# Mutating a minibinder against an archaeal HAD family phosphatase

The target is a HAD family phosphatase from a Candidatus Bathyarchaeota archaeon.

Target sequence: MFDMVIFDWDGTLADTQEVIVLAFQKVLRKVGCEVSDEFLERRIGIGAKNMFREALEIAKIRYDEEMINRLLEEKTKIHLMLTPKIRLFDGVTDLLEALRPLVKLALATMSNREVIEKTLREKGIKSYFNFVITADEVEKPKPDPEAFLKCAEAMRCKPEKCVVIEDSVFGVIAARRAGMKCIAIPSGFYSKSDLEKEKPDLIVDSIKEKNMILTYILGKEKPL

Starting binder: GPVRIASLTDDEKEAAAVALYDLPREGSGEARRAADDLLDDVFDNNDDVEIDDDVLDFLLEMSQ

The two are predicted to dock like this:
Amino acid sequence: MFDMVIFDWDGTLADTQEVIVLAFQKVLRKVGCEVSDEFLERRIGIGAKNMFREALEIAKIRYDEEMINRLLEEKTKIHLMLTPKIRLFDGVTDLLEALRPLVKLALATMSNREVIEKTLREKGIKSYFNFVITADEVEKPKPDPEAFLKCAEAMRCKPEKCVVIEDSVFGVIAARRAGMKCIAIPSGFYSKSDLEKEKPDLIVDSIKEKNMILTYILGKEKPL
Amino acid sequence: GPVRIASLTDDEKEAAAVALYDLPREGSGEARRAADDLLDDVFDNNDDVEIDDDVLDFLLEMSQ
Repeated sequence: MFDMVIFDWDGTLADTQEVIVLAFQKVLRKVGCEVSDEFLERRIGIGAKNMFREALEIAKIRYDEEMINRLLEEKTKIHLMLTPKIRLFDGVTDLLEALRPLVKLALATMSNREVIEKTLREKGIKSYFNFVITADEVEKPKPDPEAFLKCAEAMRCKPEKCVVIEDSVFGVIAARRAGMKCIAIPSGFYSKSDLEKEKPDLIVDSIKEKNMILTYILGKEKPL
Repeated sequence: GPVRIASLTDDEKEAAAVALYDLPREGSGEARRAADDLLDDVFDNNDDVEIDDDVLDFLLEMSQ
């Protein structure tokens, strides 16, 4: 039925929220910016630069793009040191193994390439992906569809033959704007109720629901 | 003897950060605060901060 599955990273394949929030808080503290963990958590997926801009704006701290770039570099260094603490959600490798012979696999993330390359290597899953796009190659972060559309272009797939797997409201919106189907998973900050409001094509409770995911992607009535 | 944090290799800094991250993060106490301060020193690559080589060896072994 579908030709390609596009995975999000943070909160979808990898449990990164605690590490990301810690990295932001350490950097923001140095510039006197006080925001809650929840402020950051609900914004994971809009891109690190935008997260810094929004945090500095709410704290009424003046900034320019040079400052944003420095904060991003500092956050990235911390994130890199903590990639060994990042774990894949249960069932990820099983799902990737099952999909690999059936469809093309892409990874689309608003994390930086340096972080993603290190983490994919450490987790031994880089080889599953036919294409990887990161914040480094995208001008407009989610909810803009750019990252997903670039996956489809690179893999020569029509958007209507692509399925996005996402855990965020921003990702569900981006998939719709790309003309793609979306499976939402409440494995990150957003609840099932939050995700339902954006009307994804399917919601599954966990990436462990391999049979439900496969059934949807293949257009079967029964799991394989 | 004491070891300057700035003299650690990238791998040693990563291992120390991982070990310090794994220490209990709930509650309060001198041990928790000291671990958090040392974690900040590792992240910042502070030239002036030294760590006891026995403590460093412990952290590096914990991360394995």

All structures and binding outcomes here are computed predictions, with no experimental affinity data behind them.

## Trial 1: Glu14 to Val, Val42 to Ala, Asp44 to Val

These mutations to the starting binder, the first template, were predicted to be strongly deleterious. Binder Glu14 had lain against target Met81 and Pro84 and formed a salt bridge with Lys118. Binder Asp44 had paired with target Lys30, while Val42 only grazed target Met81. The variant could not be placed reliably, so the loss of both acids is only a possible cause.

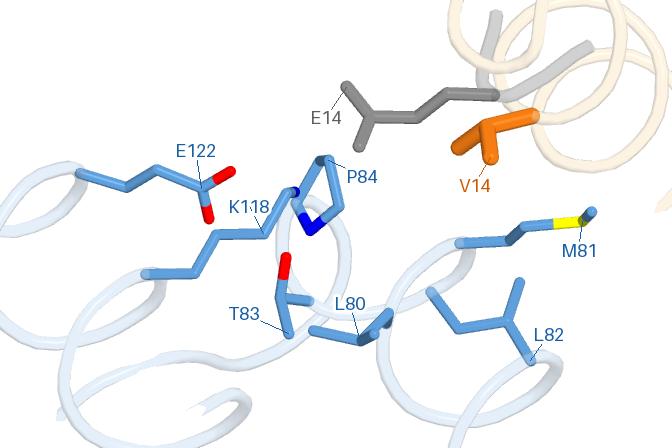
Glu14 to Val near target Met81, Pro84 and Lys118, with the variant overlaid on the earlier pose (old side chain gray, new orange, target blue). The close-ups each come from a single predicted structure, whose polar contacts are dashed; the description keeps to bonds found in a majority of the models.

## Trial 2: Ser7 to Asp, Pro24 to Val, Asp41 to Ala

This variant was far superior by the score and became the template. None of these binder positions touched the target consistently, before or after, so contacts do not explain the gain. Removing a proline from helix 1 and adding a helix-friendly alanine to helix 2 may have steadied the fold.

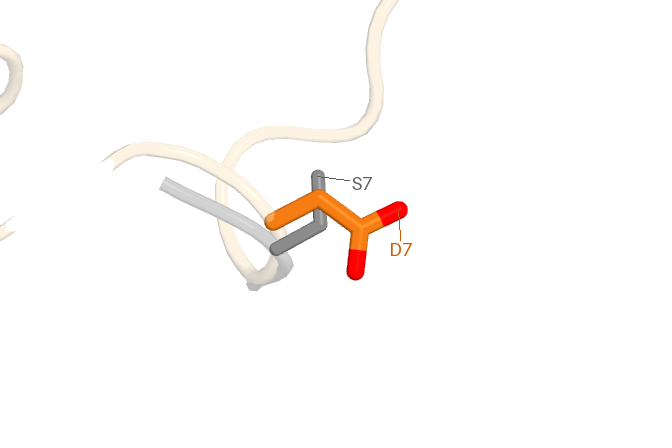
Ser7 to Asp, with no target residue close enough to show.

## Trial 3: Tyr21 to Phe, Ser28 to Asp, Gly29 to Ser

The set was predicted to be deleterious, and the template stayed. In helix 1, binder Phe21 kept the tyrosine's contacts with target Leu22, Leu82 and Lys85 and added Glu18 and Val19. Binder loop positions 28 and 29 remained out of steady contact. The missing hydroxyl or a less flexible loop could have been responsible, but extra contacts evidently did not guarantee improvement.

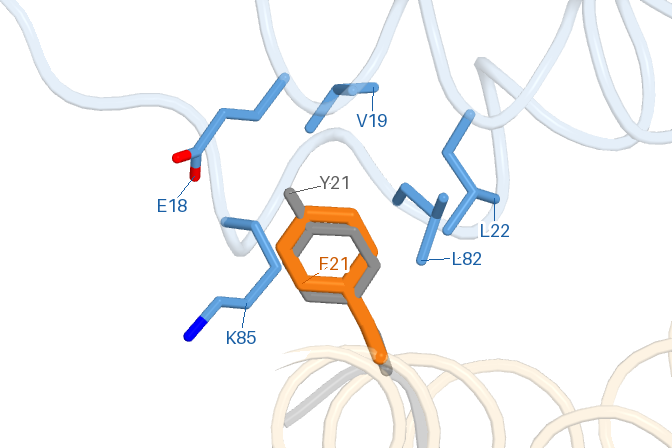
Tyr21 to Phe among target Glu18, Val19, Leu22, Leu82 and Lys85.

## Trial 4: Glu14 to Arg, Asp40 to Glu, Asp44 to Gln

By the score, this combination was far inferior to the template. Binder Arg14 still met target Met81 but lost Pro84 and the bridge to Lys118. Binder Glu40 preserved the charge pairing with target Lys26, though less snugly, and neutral Gln44 merely rested against target Lys30. Giving up acids opposite lysines probably contributed.

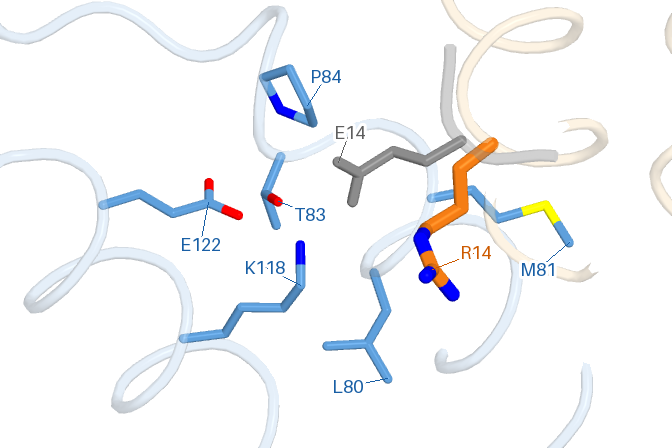
Glu14 to Arg near target Met81, Pro84, Lys118 and Glu122.

## Trial 5: Arg25 to Gln, Asp36 to Glu, Asp40 to Arg

The prediction for these mutations was strongly deleterious. Binder Gln25 only brushed target Glu18, arginine's former salt-bridge partner. Binder Glu36, though still acidic, lost the aspartate's bridges to target Lys26 and Arg29. Binder Arg40 put a positive charge beside that same lysine, likely turning attraction into repulsion.

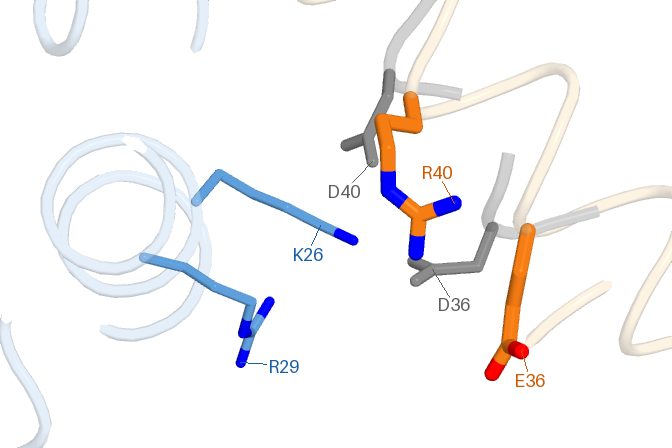
Asp40 to Arg and Asp36 to Glu beside target Lys26 and Arg29.

## Trial 6: Asp36 to Gly, Phe43 to Leu, Asp44 to Val

The resulting binder was inferior by the score. Its Leu43, in helix 2, reached the same largely hydrophobic target patch as phenylalanine: Leu22, Lys26, Ile78, Met81 and Leu82. However, binder Gly36 lost the bridges to target Lys26 and Arg29, and Val44 touched target Lys30 without offering it a countercharge. Weaker electrostatics, a smaller side chain at 43, or both could account for the decline.

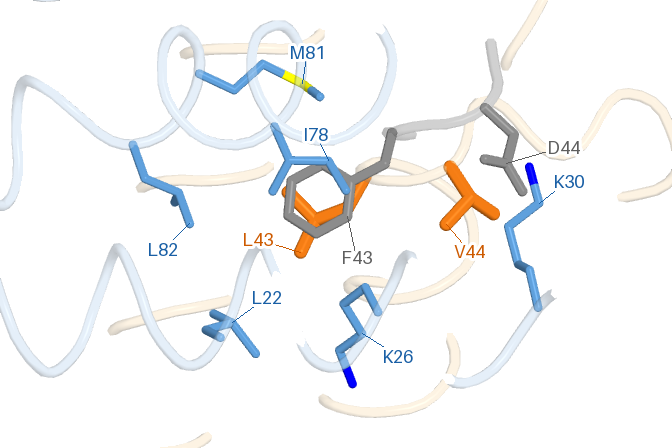
Phe43 to Leu and Asp44 to Val facing target Leu22, Lys26, Lys30, Ile78, Met81 and Leu82.

## Trial 7: Glu14 to Gly, Arg25 to Lys

This pair of helix 1 mutations was predicted to be deleterious. Binder Gly14 retained only a faint contact with target Met81. Binder Lys25 kept a positive charge, yet skimmed target Glu18 and Leu22 without forming a salt bridge. Arginine's longer reach and broad charged tip may suit that glutamate better.

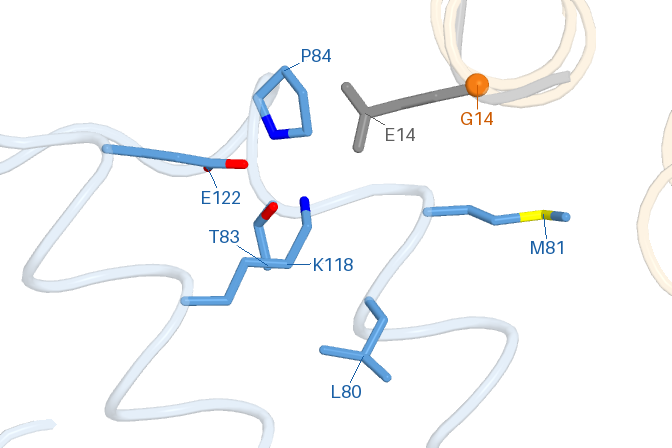
Glu14 to Gly near target Met81, Pro84 and Lys118.

## Trial 8: Arg25 to Tyr, Val42 to Tyr, Phe43 to His

These changes left the design far inferior by the score. No dependable binding arrangement emerged, so new contacts could not be read. The binder had given up its positive partner for target Glu18, gained bulk at the interface edge near target Met81, and acquired a more polar ring at 43. Any of these could have mattered.

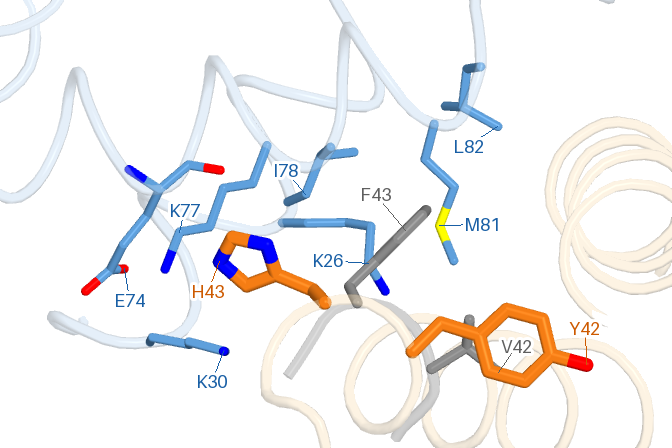
Phe43 to His and Val42 to Tyr near target Lys26, Ile78, Met81 and Leu82.

## Trial 9: Asp22 to Tyr, Phe43 to His

Together, the two were predicted to be strongly deleterious. The binder's position was again uncertain. Its Asp22 had formed a salt bridge with target Lys85, which tyrosine cannot do. Histidine may also be too polar for the patch Phe43 had covered, although it was never tested alone.

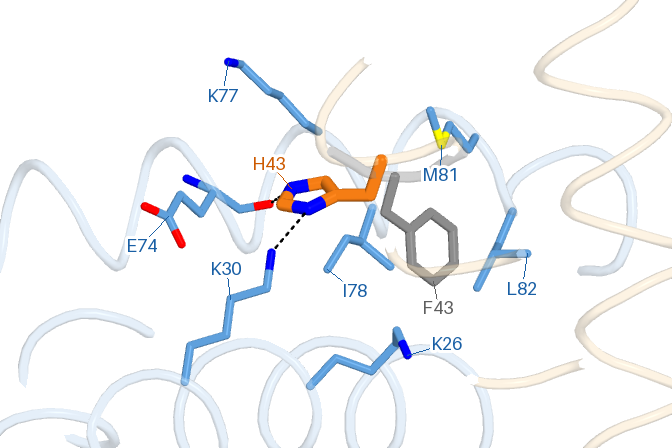
Phe43 to His near target Lys26, Ile78, Met81 and Leu82.

## Trial 10: Ala17 to Gly, Phe43 to Leu

The score placed this variant far below the template, making it markedly inferior. Binder Ala17 had sat against target Met81, which glycine scarcely reached. This time binder Leu43 lost target Leu22 and Leu82, and new contacts from binder Leu39 and Val42 did not make up for the changes. Trimming both side chains may have loosened the hydrophobic center, and glycine may have weakened helix 1.

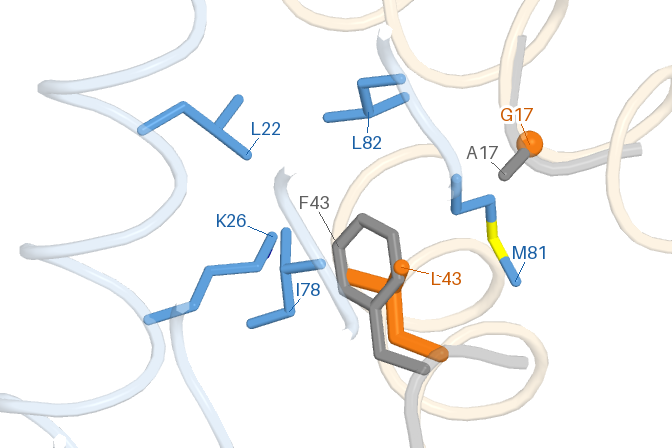
Phe43 to Leu and Ala17 to Gly around target Leu22, Ile78, Met81 and Leu82.

## Trial 11: Asp22 to Asn, Arg25 to Gly, Phe43 to Arg

A strongly deleterious effect was predicted. The modelled complex was too uncertain to interpret. Chemically, the binder had lost the charges that paired with target Lys85 and Glu18, while Arg43 was probably a poor match for a hydrophobic patch bordered by target Lys26.

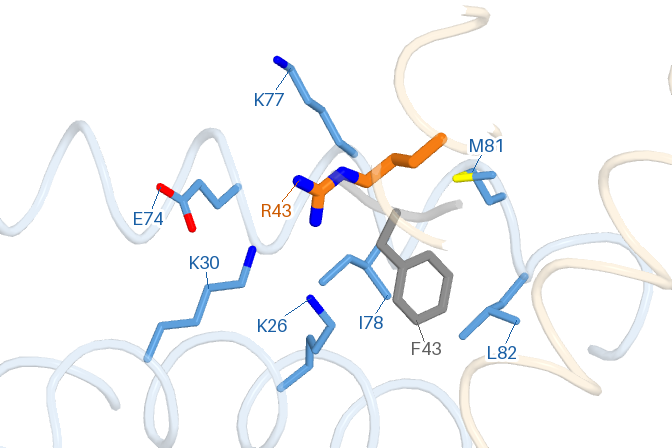
Phe43 to Arg near target Lys26, Lys30, Ile78, Met81 and Leu82.

## Trial 12: Gly27 to Gln, Asp48 to Arg

These mutations were predicted to be beneficial and were carried into the template. Both lay in binder loops, without lasting target contact before or after. The only new interaction brought binder Arg25 near the like-charged target Lys85, which does not explain a gain. Altered loop flexibility or a less negative overall charge might have helped.

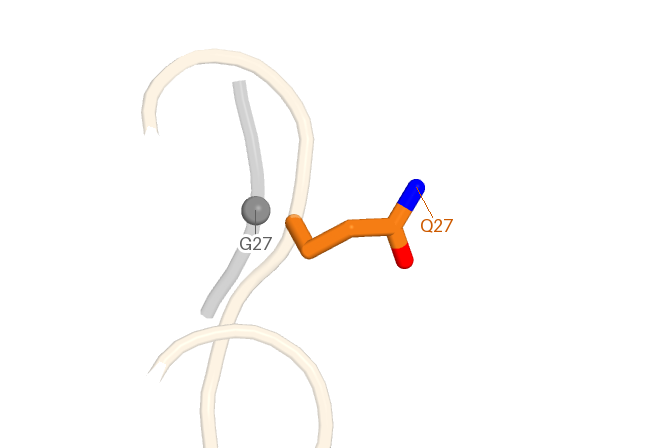
Gly27 to Gln, with no target residue within drawing range.

## Trial 13: Glu14 to Asp, Arg25 to Met, Phe43 to Met

Against the updated template, this set was far inferior by the score. Binder Asp14 kept its charge but lost target Lys118 and Pro84, suggesting that length matters here. Binder Met25 traded the bridge to target Glu18 for contact with Leu22. Binder Met43 no longer met target Leu22 or Met81, perhaps because a flexible chain covers less than a flat ring.

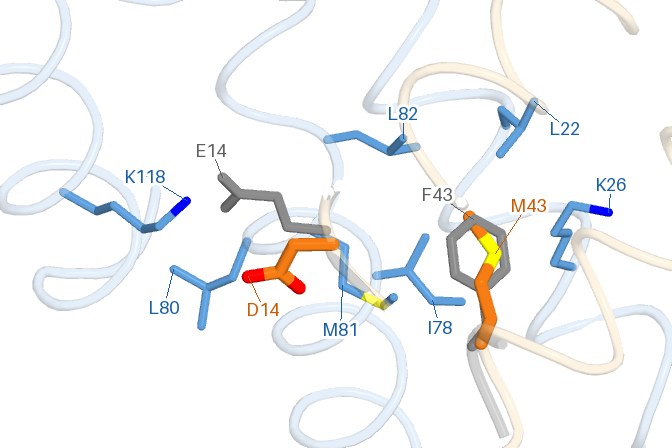
Phe43 to Met and Glu14 to Asp with target Leu22, Ile78, Met81, Leu82 and Lys118.

## Trial 14: Val18 to Lys, Arg25 to Asn

The pair was predicted to be strongly deleterious. Binder Lys18 lay against target Pro84 and Lys85, as valine had, though it brought a positive charge to an already basic spot. The short, neutral binder Asn25 hardly reached target Glu18, and the lost salt bridge plausibly contributed.

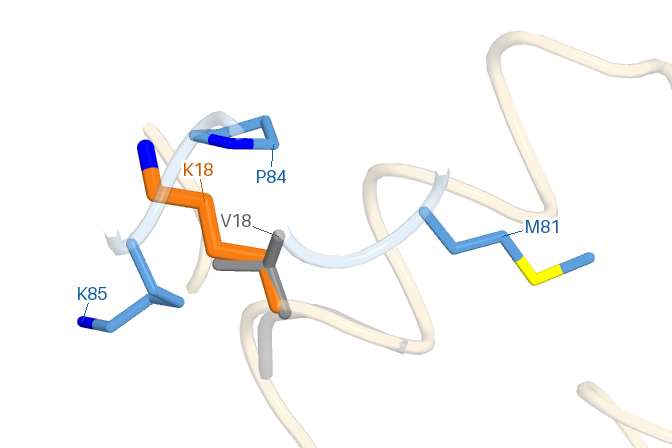
Val18 to Lys beside target Met81, Pro84 and Lys85.

## Trial 15: Val18 to Gln, Asp22 to Phe, Asp40 to Ser

This binder proved far inferior by the score, and the template was retained. Its Gln18 kept valine's contacts and added a hydrogen bond to the backbone of target Met81. However, binder Phe22 lost target Lys85, and Ser40 offered target Lys26 only a hydrogen bond. The binder also shifted, separating its Glu14 from target Pro84. The new hydrogen bonds apparently could not replace the salt bridges.

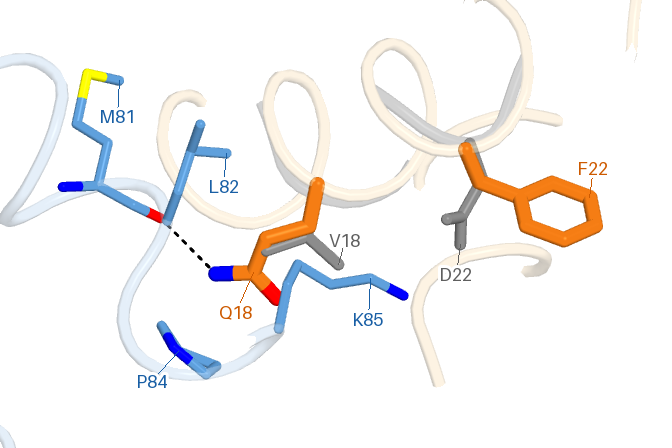
Val18 to Gln and Asp22 to Phe near target Met81, Leu82, Pro84 and Lys85.

## The final design

The best design came from trial 12 and combined Ser7 to Asp, Pro24 to Val, Asp41 to Ala, Gly27 to Gln and Asp48 to Arg. It was far superior to the start by the score, with a confidently predicted interface.

Final binder: GPVRIADLTDDEKEAAAVALYDLVREQSGEARRAADDLLDAVFDNNDRVEIDDDVLDFLLEMSQ

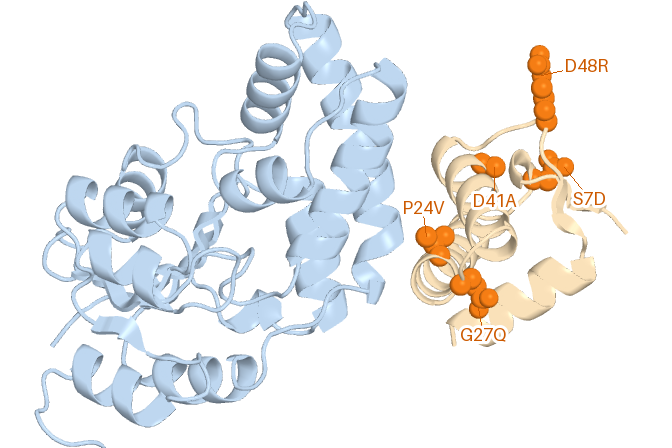
The final complex, with the target pale blue, the binder pale orange and the mutated side chains as orange spheres.

## What this target wants

Because mutations came in groups, preferences at single positions are inferences. The predictions favored a hydrophobic center, with binder Phe43 covering target Leu22, Ile78, Met81 and Leu82. Beside it, binder Ala17 met target Met81, Val18 met target Pro84 and Lys85, and Tyr21 lay against target Leu22 and Leu82 while hydrogen bonding to Glu18.

Around that center, they favored complementary charges of suitable length: binder Glu14 for target Lys118, Asp22 for Lys85, Asp36 and Asp40 for Lys26, and Asp44 for Lys30. The target's acidic Glu18 was best served by binder Arg25.

The predictions argued against shrinking Phe43 or making it polar, and against removing, reversing or resizing the paired charges. The designs they favored kept this binding face intact and changed only positions outside it.